The starting design was a helical minibinder of 67 residues, set against a DinB-like domain-containing protein from Bacillales.

Target sequence, possibly one domain of the protein: MSNFVVDQLGFVRRQTVDYVRSISDADAEIIPAGLKNNIIWNLGHMYVVFEKFAFQLTGEETNDPANFSKLFSPGTKPSDWDIEPPTKSQIINLLTEQMERVESVLSSNLKEEINPHYKSSTGNTYSTVEQLLGFLIYHEAMHFATIKNIKSIINNS

Starting binder: GYTQEELEEMLMAALEKYFFAALKGDKKARKALSAEMDYIASKQPFLQEAIEIFLGYLKGLYPEYFQ

Here is the predicted structure of the unmutated complex.
């Protein structure tokens, strides 16, 4: 049985994936004027941060597809890439698999205390699995909105 | 003025603080943070969608907070 926070996270993930399917690979690679990243980076960044908050910080097995940490971790940007990024389709498949892992691994443990607690750079302390998934809801929402903005800039150029 | 990246960072911090203020039942902090989020969205309107997605999910998780 799904939990409400897991269902909402899955919904936002599905909205993002459905939105980007119609975007060409060429558009997904464009770094719009005035920005430092692109659609590919945002999708990969969602994957890397999601692995941290859903699995690493909860003590579960993590996935680190080849070069994702190097390409997409906080502080990275496409202009610094010295290797070819994965395709949009490859990242979409990984994002879909990732959400399935949350449903299979975490849906019964949401109230469990994480050990150690996670203190964010803004000074907030995350103490349960559910709170970590709550972070991912707004992290995903931000990057979904950013992807839409990038596409809008590309469309108007 | 603020760059788009600066506004995104400001919004991420505000959303996090809002989430924790909601968990504590701190209505005064939530009101101040809502005003901060509105200010950020006034500078880059596409960020309003991120705020709406977040608040919609938070309302579903903690409906008593939004009575």
């Amino acid at each position: 049985m799904s939990n409400f926070v897991v269902d909402q996270l899955g919904f936002v993930r599905r909205q993002t994936v459905d939105y980007v399917r119609s975007i060409s690979d060429a558009d997904a690679e464009i770094i719009p004027a005035g920005l430092k990243n692109n659609i590919i980076w945002n999708l990969g960044h969602m994957y890397v941060v999601f692995e941290k908050f859903a699995f690493q910080l909860t003590g579960e097995e993590t996935n680190d597809p080849a070069n994702f940490s190097k390409l997409f971790s906080p502080g990275t940007k496409p202009s610094d890439w010295d290797i070819e990024p994965p395709t949009k389709s490859q990242i979409i498949n990984l994002l879909t698999e990732q959400m399935e892992r949350v449903e299979s691994v975490l849906s019964s443990n949401l109230k469990e205390e994480i050990n150690p607690h996670y203190k964010s750079s803004t000074g907030n302390t995350y103490s349960t699995v559910e709170q970590l998934l709550g972070f991912l809801i707004y992290h995903e929402a931000m990057h979904f909105a950013t992807i839409k903005n990038i596409k809008s800039i590309i469309n108007n150029s | 003025g603020y760059t788009q990246e600066e506004l995104e960072e400001m919004l991420m911090a505000a959303l996090e603080k809002y989430f924790f203020a909601a968990l504590k039942g701190d209505k005064k902090a939530r009101k101040a943070l809502s005003a901060e989020m509105d200010y950020i969205a006034s500078k880059q309107p596409f960020l309003q969608e991120a705020i709406e997605i977040f608040l919609g999910y938070l309302k579903g998780l903690y409906p008593e907070y939004f009575q």

Nothing was measured in a lab: every structure and outcome here came from a computer model's predictions.

The binder sat on the target with its first and third helices. In helix 1, M12 and L15 lay against the target's Y138 and M142, E16 hydrogen-bonded to the target's S120, T122 and Y126, and F20 covered the target strand from N124 to Y126. Helix 3 ran from F46, beside the target's A145 and N149, to Y57 and L61, which reached the target's N-terminal helix.

The first mutant changed I to F at position 53, in helix 3, and predicted affinity increased. Isoleucine had touched only the target's A141, whereas phenylalanine also reached F11, V12 and I137. In this background, the larger ring probably helped by filling a hydrophobic space between target helices. The mutant became the incumbent, the best design so far and the base for further replacements.

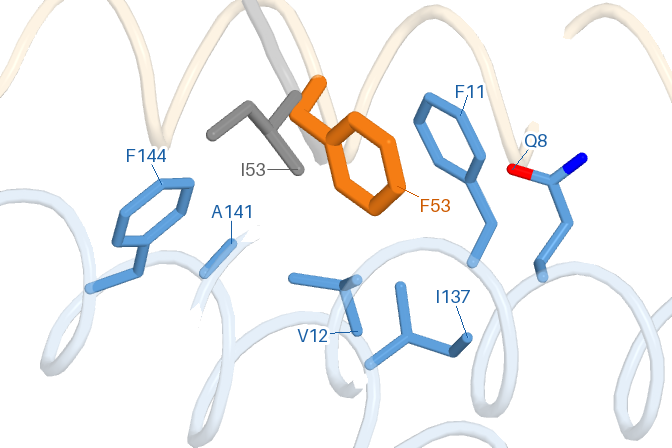
I to F at position 53 near target F11, V12, I137 and A141, with the old side chain gray, the new one orange and target residues blue. In every panel, a dashed line is a polar contact in that particular model; only those that persist from model to model count as bonds in the text.

Two replacements in helix 1 came together, Q to I at position 4 and E to M at position 16. This mutant was far less likely to bind, by the model, which could not place it reliably. Binder Q4 had rested on target L35, and binder E16 had hydrogen-bonded to target S120, T122 and Y126. Losing those bonds was a plausible cause, though neither replacement was tested alone.

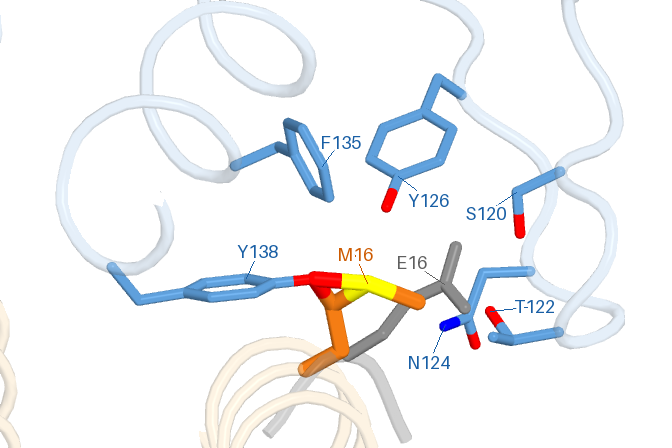
E to M at position 16, with target S120, T122 and Y126.

With E to D at position 16, predicted affinity decreased sharply. Aspartate kept the carboxylate that had engaged the target's hydroxyl groups, on a side chain one carbon shorter. No dependable bound structure emerged, so contacts could not explain the loss in this background. The incumbent kept E16.

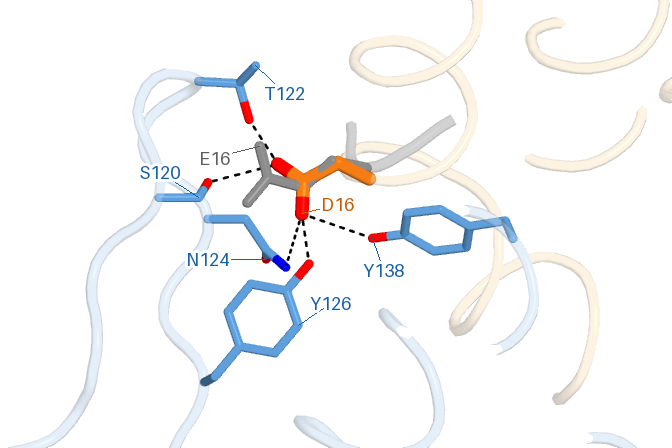
E to D at position 16, among target S120, T122, N124 and Y126.

Changing L to M at position 23, in helix 1, left predicted affinity about the same. Both side chains leaned on the target's Q131, suggesting that either nonpolar residue could supply this modest contact. Leucine stayed.

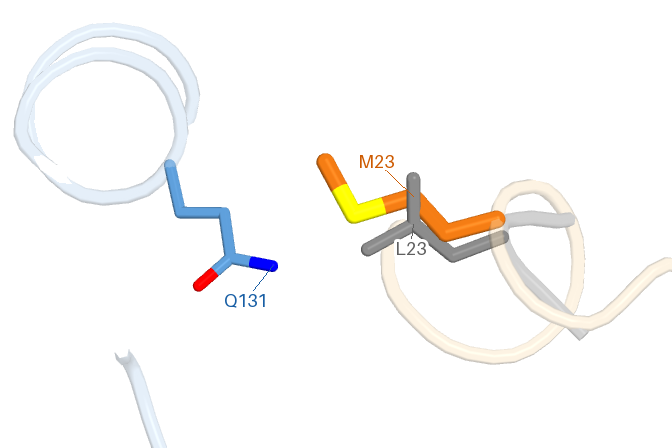
L to M at position 23, beside target Q131.

In helix 3, F to I at position 53 was paired with F to L at position 54, and the model found binding much less likely. Binder I53 gave up the hydrophobic patch around target F11 and only grazed A145 and K148. Binder L54 kept the old contact with target Y138 and added A141 and M142. Restoring isoleucine alone would merely have recreated the starting design, so the leucine probably deepened the loss despite its new contacts.

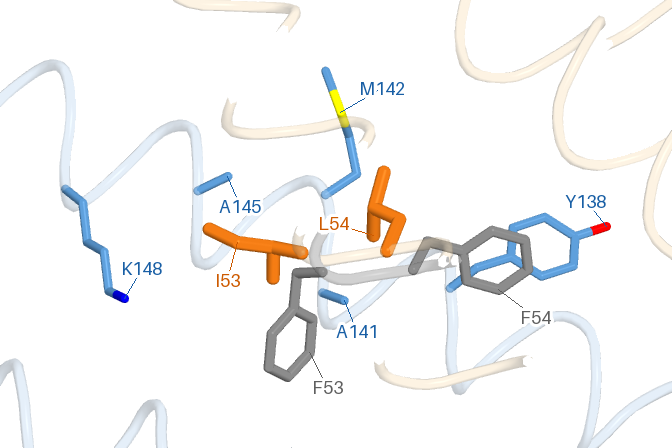
F to I at position 53 and F to L at position 54 near target Y138, A141 and A145, with the old binder laid onto the new pose.

The next mutant combined A to F at position 50 with F to Y at position 53. Predicted affinity decreased greatly, and the binder's placement became uncertain. Binder A50 had fitted against target A141 and M142, where a ring may have lacked room, while the tyrosine would have brought a hydroxyl into a nonpolar patch. Either could have been responsible.

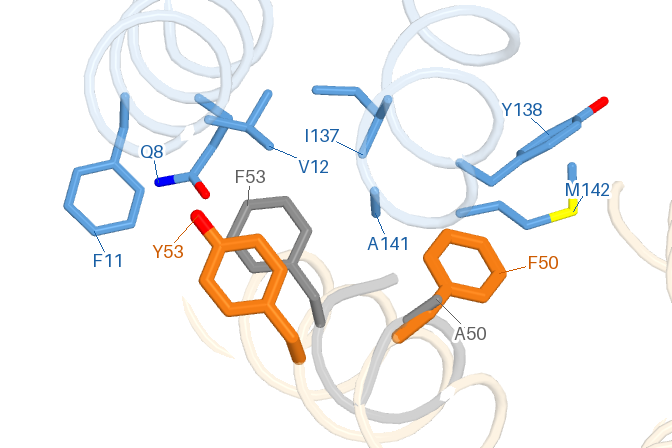
A to F at position 50 and F to Y at position 53, laid onto the earlier pose near target F11, A141 and M142.

A lone replacement, F to M at position 53, made binding less likely, by the model. Methionine kept the target's V12 and A141 and picked up F144, but let go of F11 and I137. A flexible chain seemed to fill this space less well than a flat ring, and phenylalanine was retained.

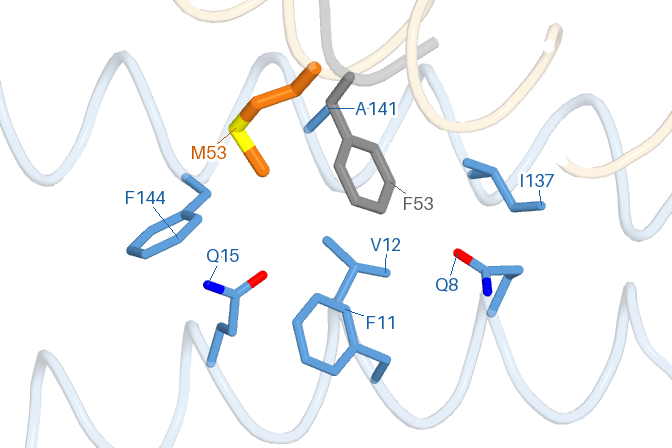
F to M at position 53, with target F11, V12, I137, A141 and F144.

K to E at position 31, in helix 2, came with L to K at position 61, in helix 3. Predicted affinity increased greatly. Binder L61 had touched target F4; lysine kept that contact and added a salt bridge to target E130, despite the like charge of target K111 nearby. Its hydrocarbon stem and charged tip plausibly suited this mixed surface. Position 31 made no lasting target contact before or after, but its contribution could not be separated out. Both replacements entered the incumbent.

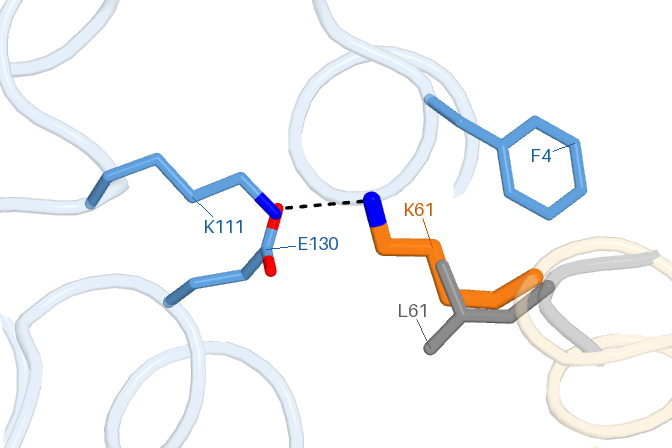
L to K at position 61, with target F4, K111 and E130.

M to Q at position 12 together with E to I at position 16 gave a mutant far less likely to bind, by the model. No trustworthy arrangement of the complex was found. Binder M12 had nestled among target F135, Y138, H139 and M142, a largely nonpolar site that glutamine might suit poorly. The isoleucine side chain, for its part, could not replace glutamate's hydrogen bonds. Neither was kept.

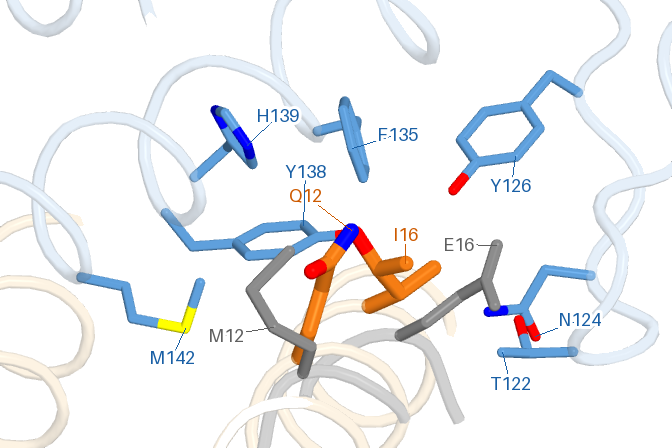
M to Q at position 12 and E to I at position 16, near target T122, Y126, F135 and M142.

After Y to L at position 57, in helix 3, predicted affinity decreased steeply. Tyrosine had spanned the target's F4, V5, Q8 and I137, linking the N-terminal helix to the helix at the center of the site. The model could not settle on a position for the mutant, perhaps because leucine was too short to make that link.

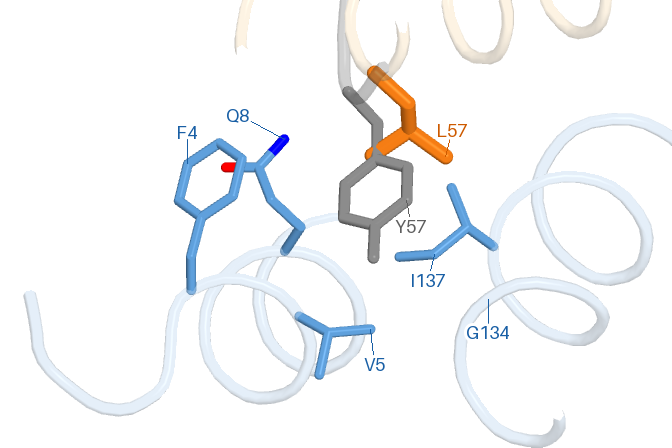
Y to L at position 57, laid onto the earlier pose beside target F4, V5, Q8 and I137.

Two side chains were then shortened, Q to N at position 4 and E to D at position 49, and predicted affinity decreased. Binder N4 only brushed the target loop at G34 and L35, where glutamine had rested on L35. In helix 3, D49 preserved the salt bridge to target K148 but lost touch with A145. Reduced reach at either position could have accounted for the decline, and the incumbent stood.

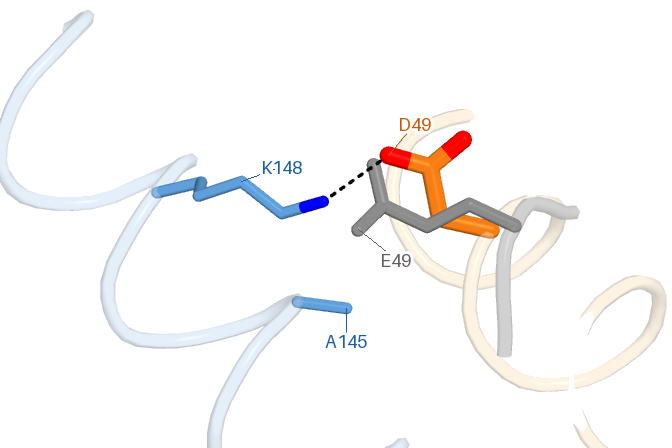
E to D at position 49, with target A145 and K148.

The mutant carrying F to Y at position 46 and F to M at position 53 was less likely to bind, by the model. Binder Y46 met target A145, T146 and N149 just as phenylalanine had, while binder M53 again traded target F11 and I137 for F144. Methionine was the likelier cause, having been unfavorable by itself in the previous incumbent.

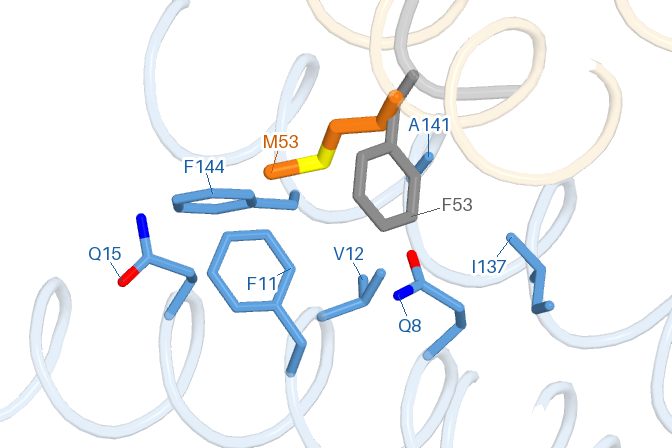
F to M at position 53, shown against target F11, V12, I137 and F144.

L to G at position 15 was combined with F to K at position 54, and predicted affinity decreased by a wide margin. Binder L15 had covered target Y138 and M142, but glycine scarcely reached Y138. Binder K54 still met target Y138 but lost I137. Stripping a side chain from helix 1 and putting a charge on the nonpolar face of helix 3 could both have disrupted the center of the interface.

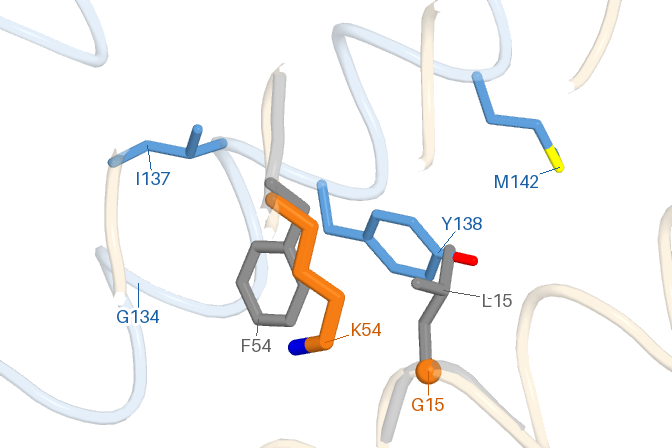
L to G at position 15 and F to K at position 54, around target I137, Y138 and M142.

A charge reversal, E to R at position 16, made binding much less likely, by the model, and left the complex without a reliable structure. Glutamate could accept hydrogen bonds from the hydroxyls of target S120, T122 and Y126. Arginine, bulkier and a hydrogen-bond donor, presumably could not fill that role.

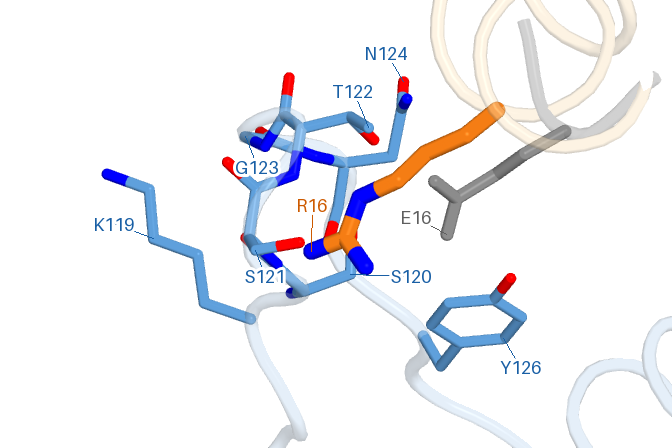
E to R at position 16, laid onto the earlier pose near target S120, T122 and Y126.

E to D at position 16 was tried again, now in a binder carrying E31 and K61, and predicted affinity increased. Aspartate kept the hydrogen bonds to target S120, T122 and Y126 and added others to N124 and Y138, while binder K17 settled against target T122. This richer network probably helped, and D16 joined the incumbent. The same replacement had been very costly before positions 31 and 61 changed. Firmer anchoring elsewhere may have let the shorter side chain engage, though the contacts did not establish this.

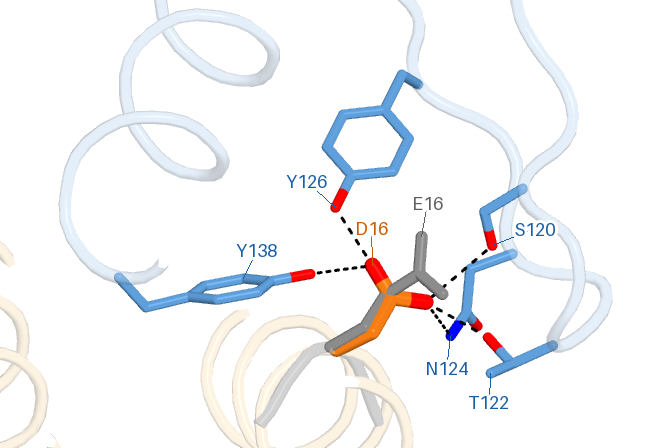
E to D at position 16, with target S120, T122, N124, Y126 and Y138.

With F to I at position 20, in helix 1, predicted affinity decreased sharply. Phenylalanine had lain along the target's N124, T125 and Y126; isoleucine kept N124 and Y126 but exchanged T125 for Q131. A broad ring probably covered the strand better than a short, branched side chain. The binder kept F20.

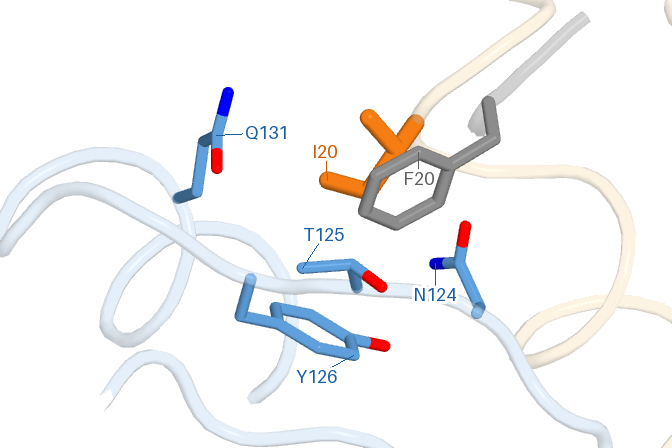
F to I at position 20, beside target N124, T125, Y126 and Q131.

Reverting F to I at position 53 left the binder about as likely to bind, by the model. Phenylalanine had touched target Q8, F11, V12, I137 and A141, and isoleucine reached only A141, so the contacts did not explain the tie. The ring may have mattered less once other parts of the interface had improved. The incumbent retained F53.

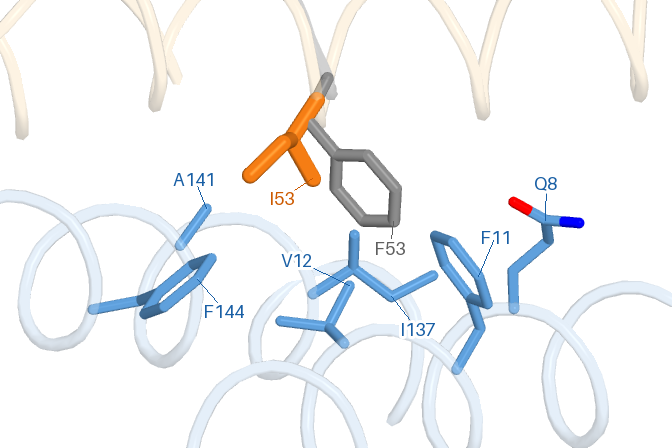
F to I at position 53, with target Q8, F11, V12, I137 and A141.

L to M at position 23 was also repeated, and predicted affinity was essentially unchanged. Methionine again took over leucine's contact with target Q131 and found no new partner, so the two appeared interchangeable here. It was not adopted.

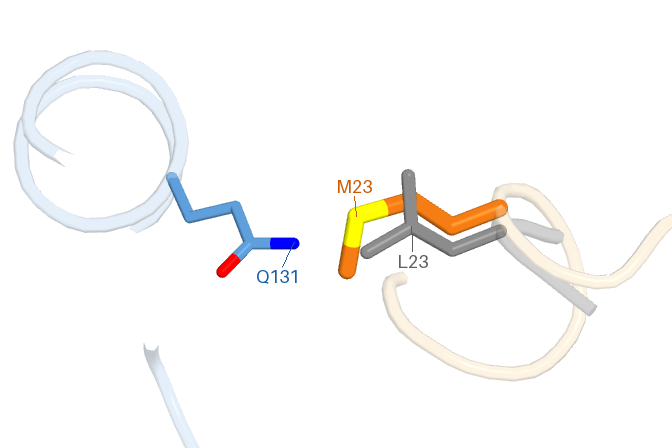
L to M at position 23, next to target Q131.

The best design overall therefore carried I to F at position 53, K to E at position 31, L to K at position 61 and E to D at position 16. By the model, it was far more likely to bind than the starting design, and its interface was predicted with confidence.

Final binder: GYTQEELEEMLMAALDKYFFAALKGDKKAREALSAEMDYIASKQPFLQEAIEFFLGYLKGKYPEYFQ

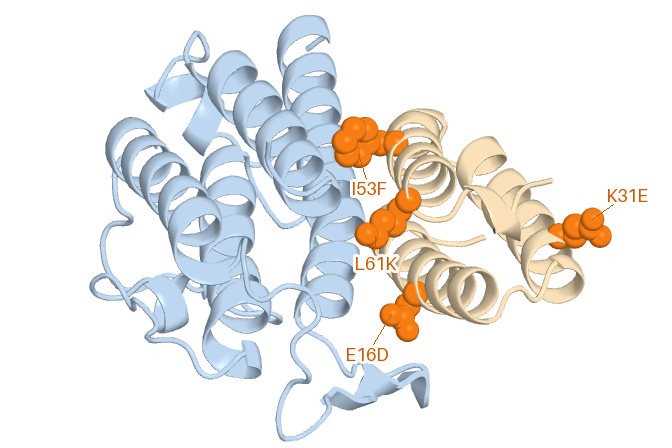
The whole final complex, with the target pale blue, the binder pale orange and side chains that differ from the start as orange spheres.

For this target, the predictions favored a hydrophobic center flanked by polar anchors. In the center, binder M12, L15, a small A50 and an aromatic F54 covered the target helix around Y138, A141 and M142. Aromatic rings were also preferred at binder position 20, over the target's strand, and at position 57, between its helices. At position 53, phenylalanine did better than methionine, although isoleucine matched it in the final background.

The favored polar anchor was a carboxylate at binder position 16, facing target S120, T122 and Y126, with the choice of glutamate or aspartate depending on the rest of the binder. Binder E49 and K61 paired with target K148 and E130, respectively, though K61 was only tested along with binder E31. Position 23 accepted leucine or methionine.

The predictions argued against arginine at binder position 16 and against smaller aliphatic residues at 20 and 57. On the less certain evidence of paired replacements, they also disfavored a nonpolar residue at 16, bulk at 50, shorter side chains at 4 and 49, and polarity, charge or lost side chains in the hydrophobic center.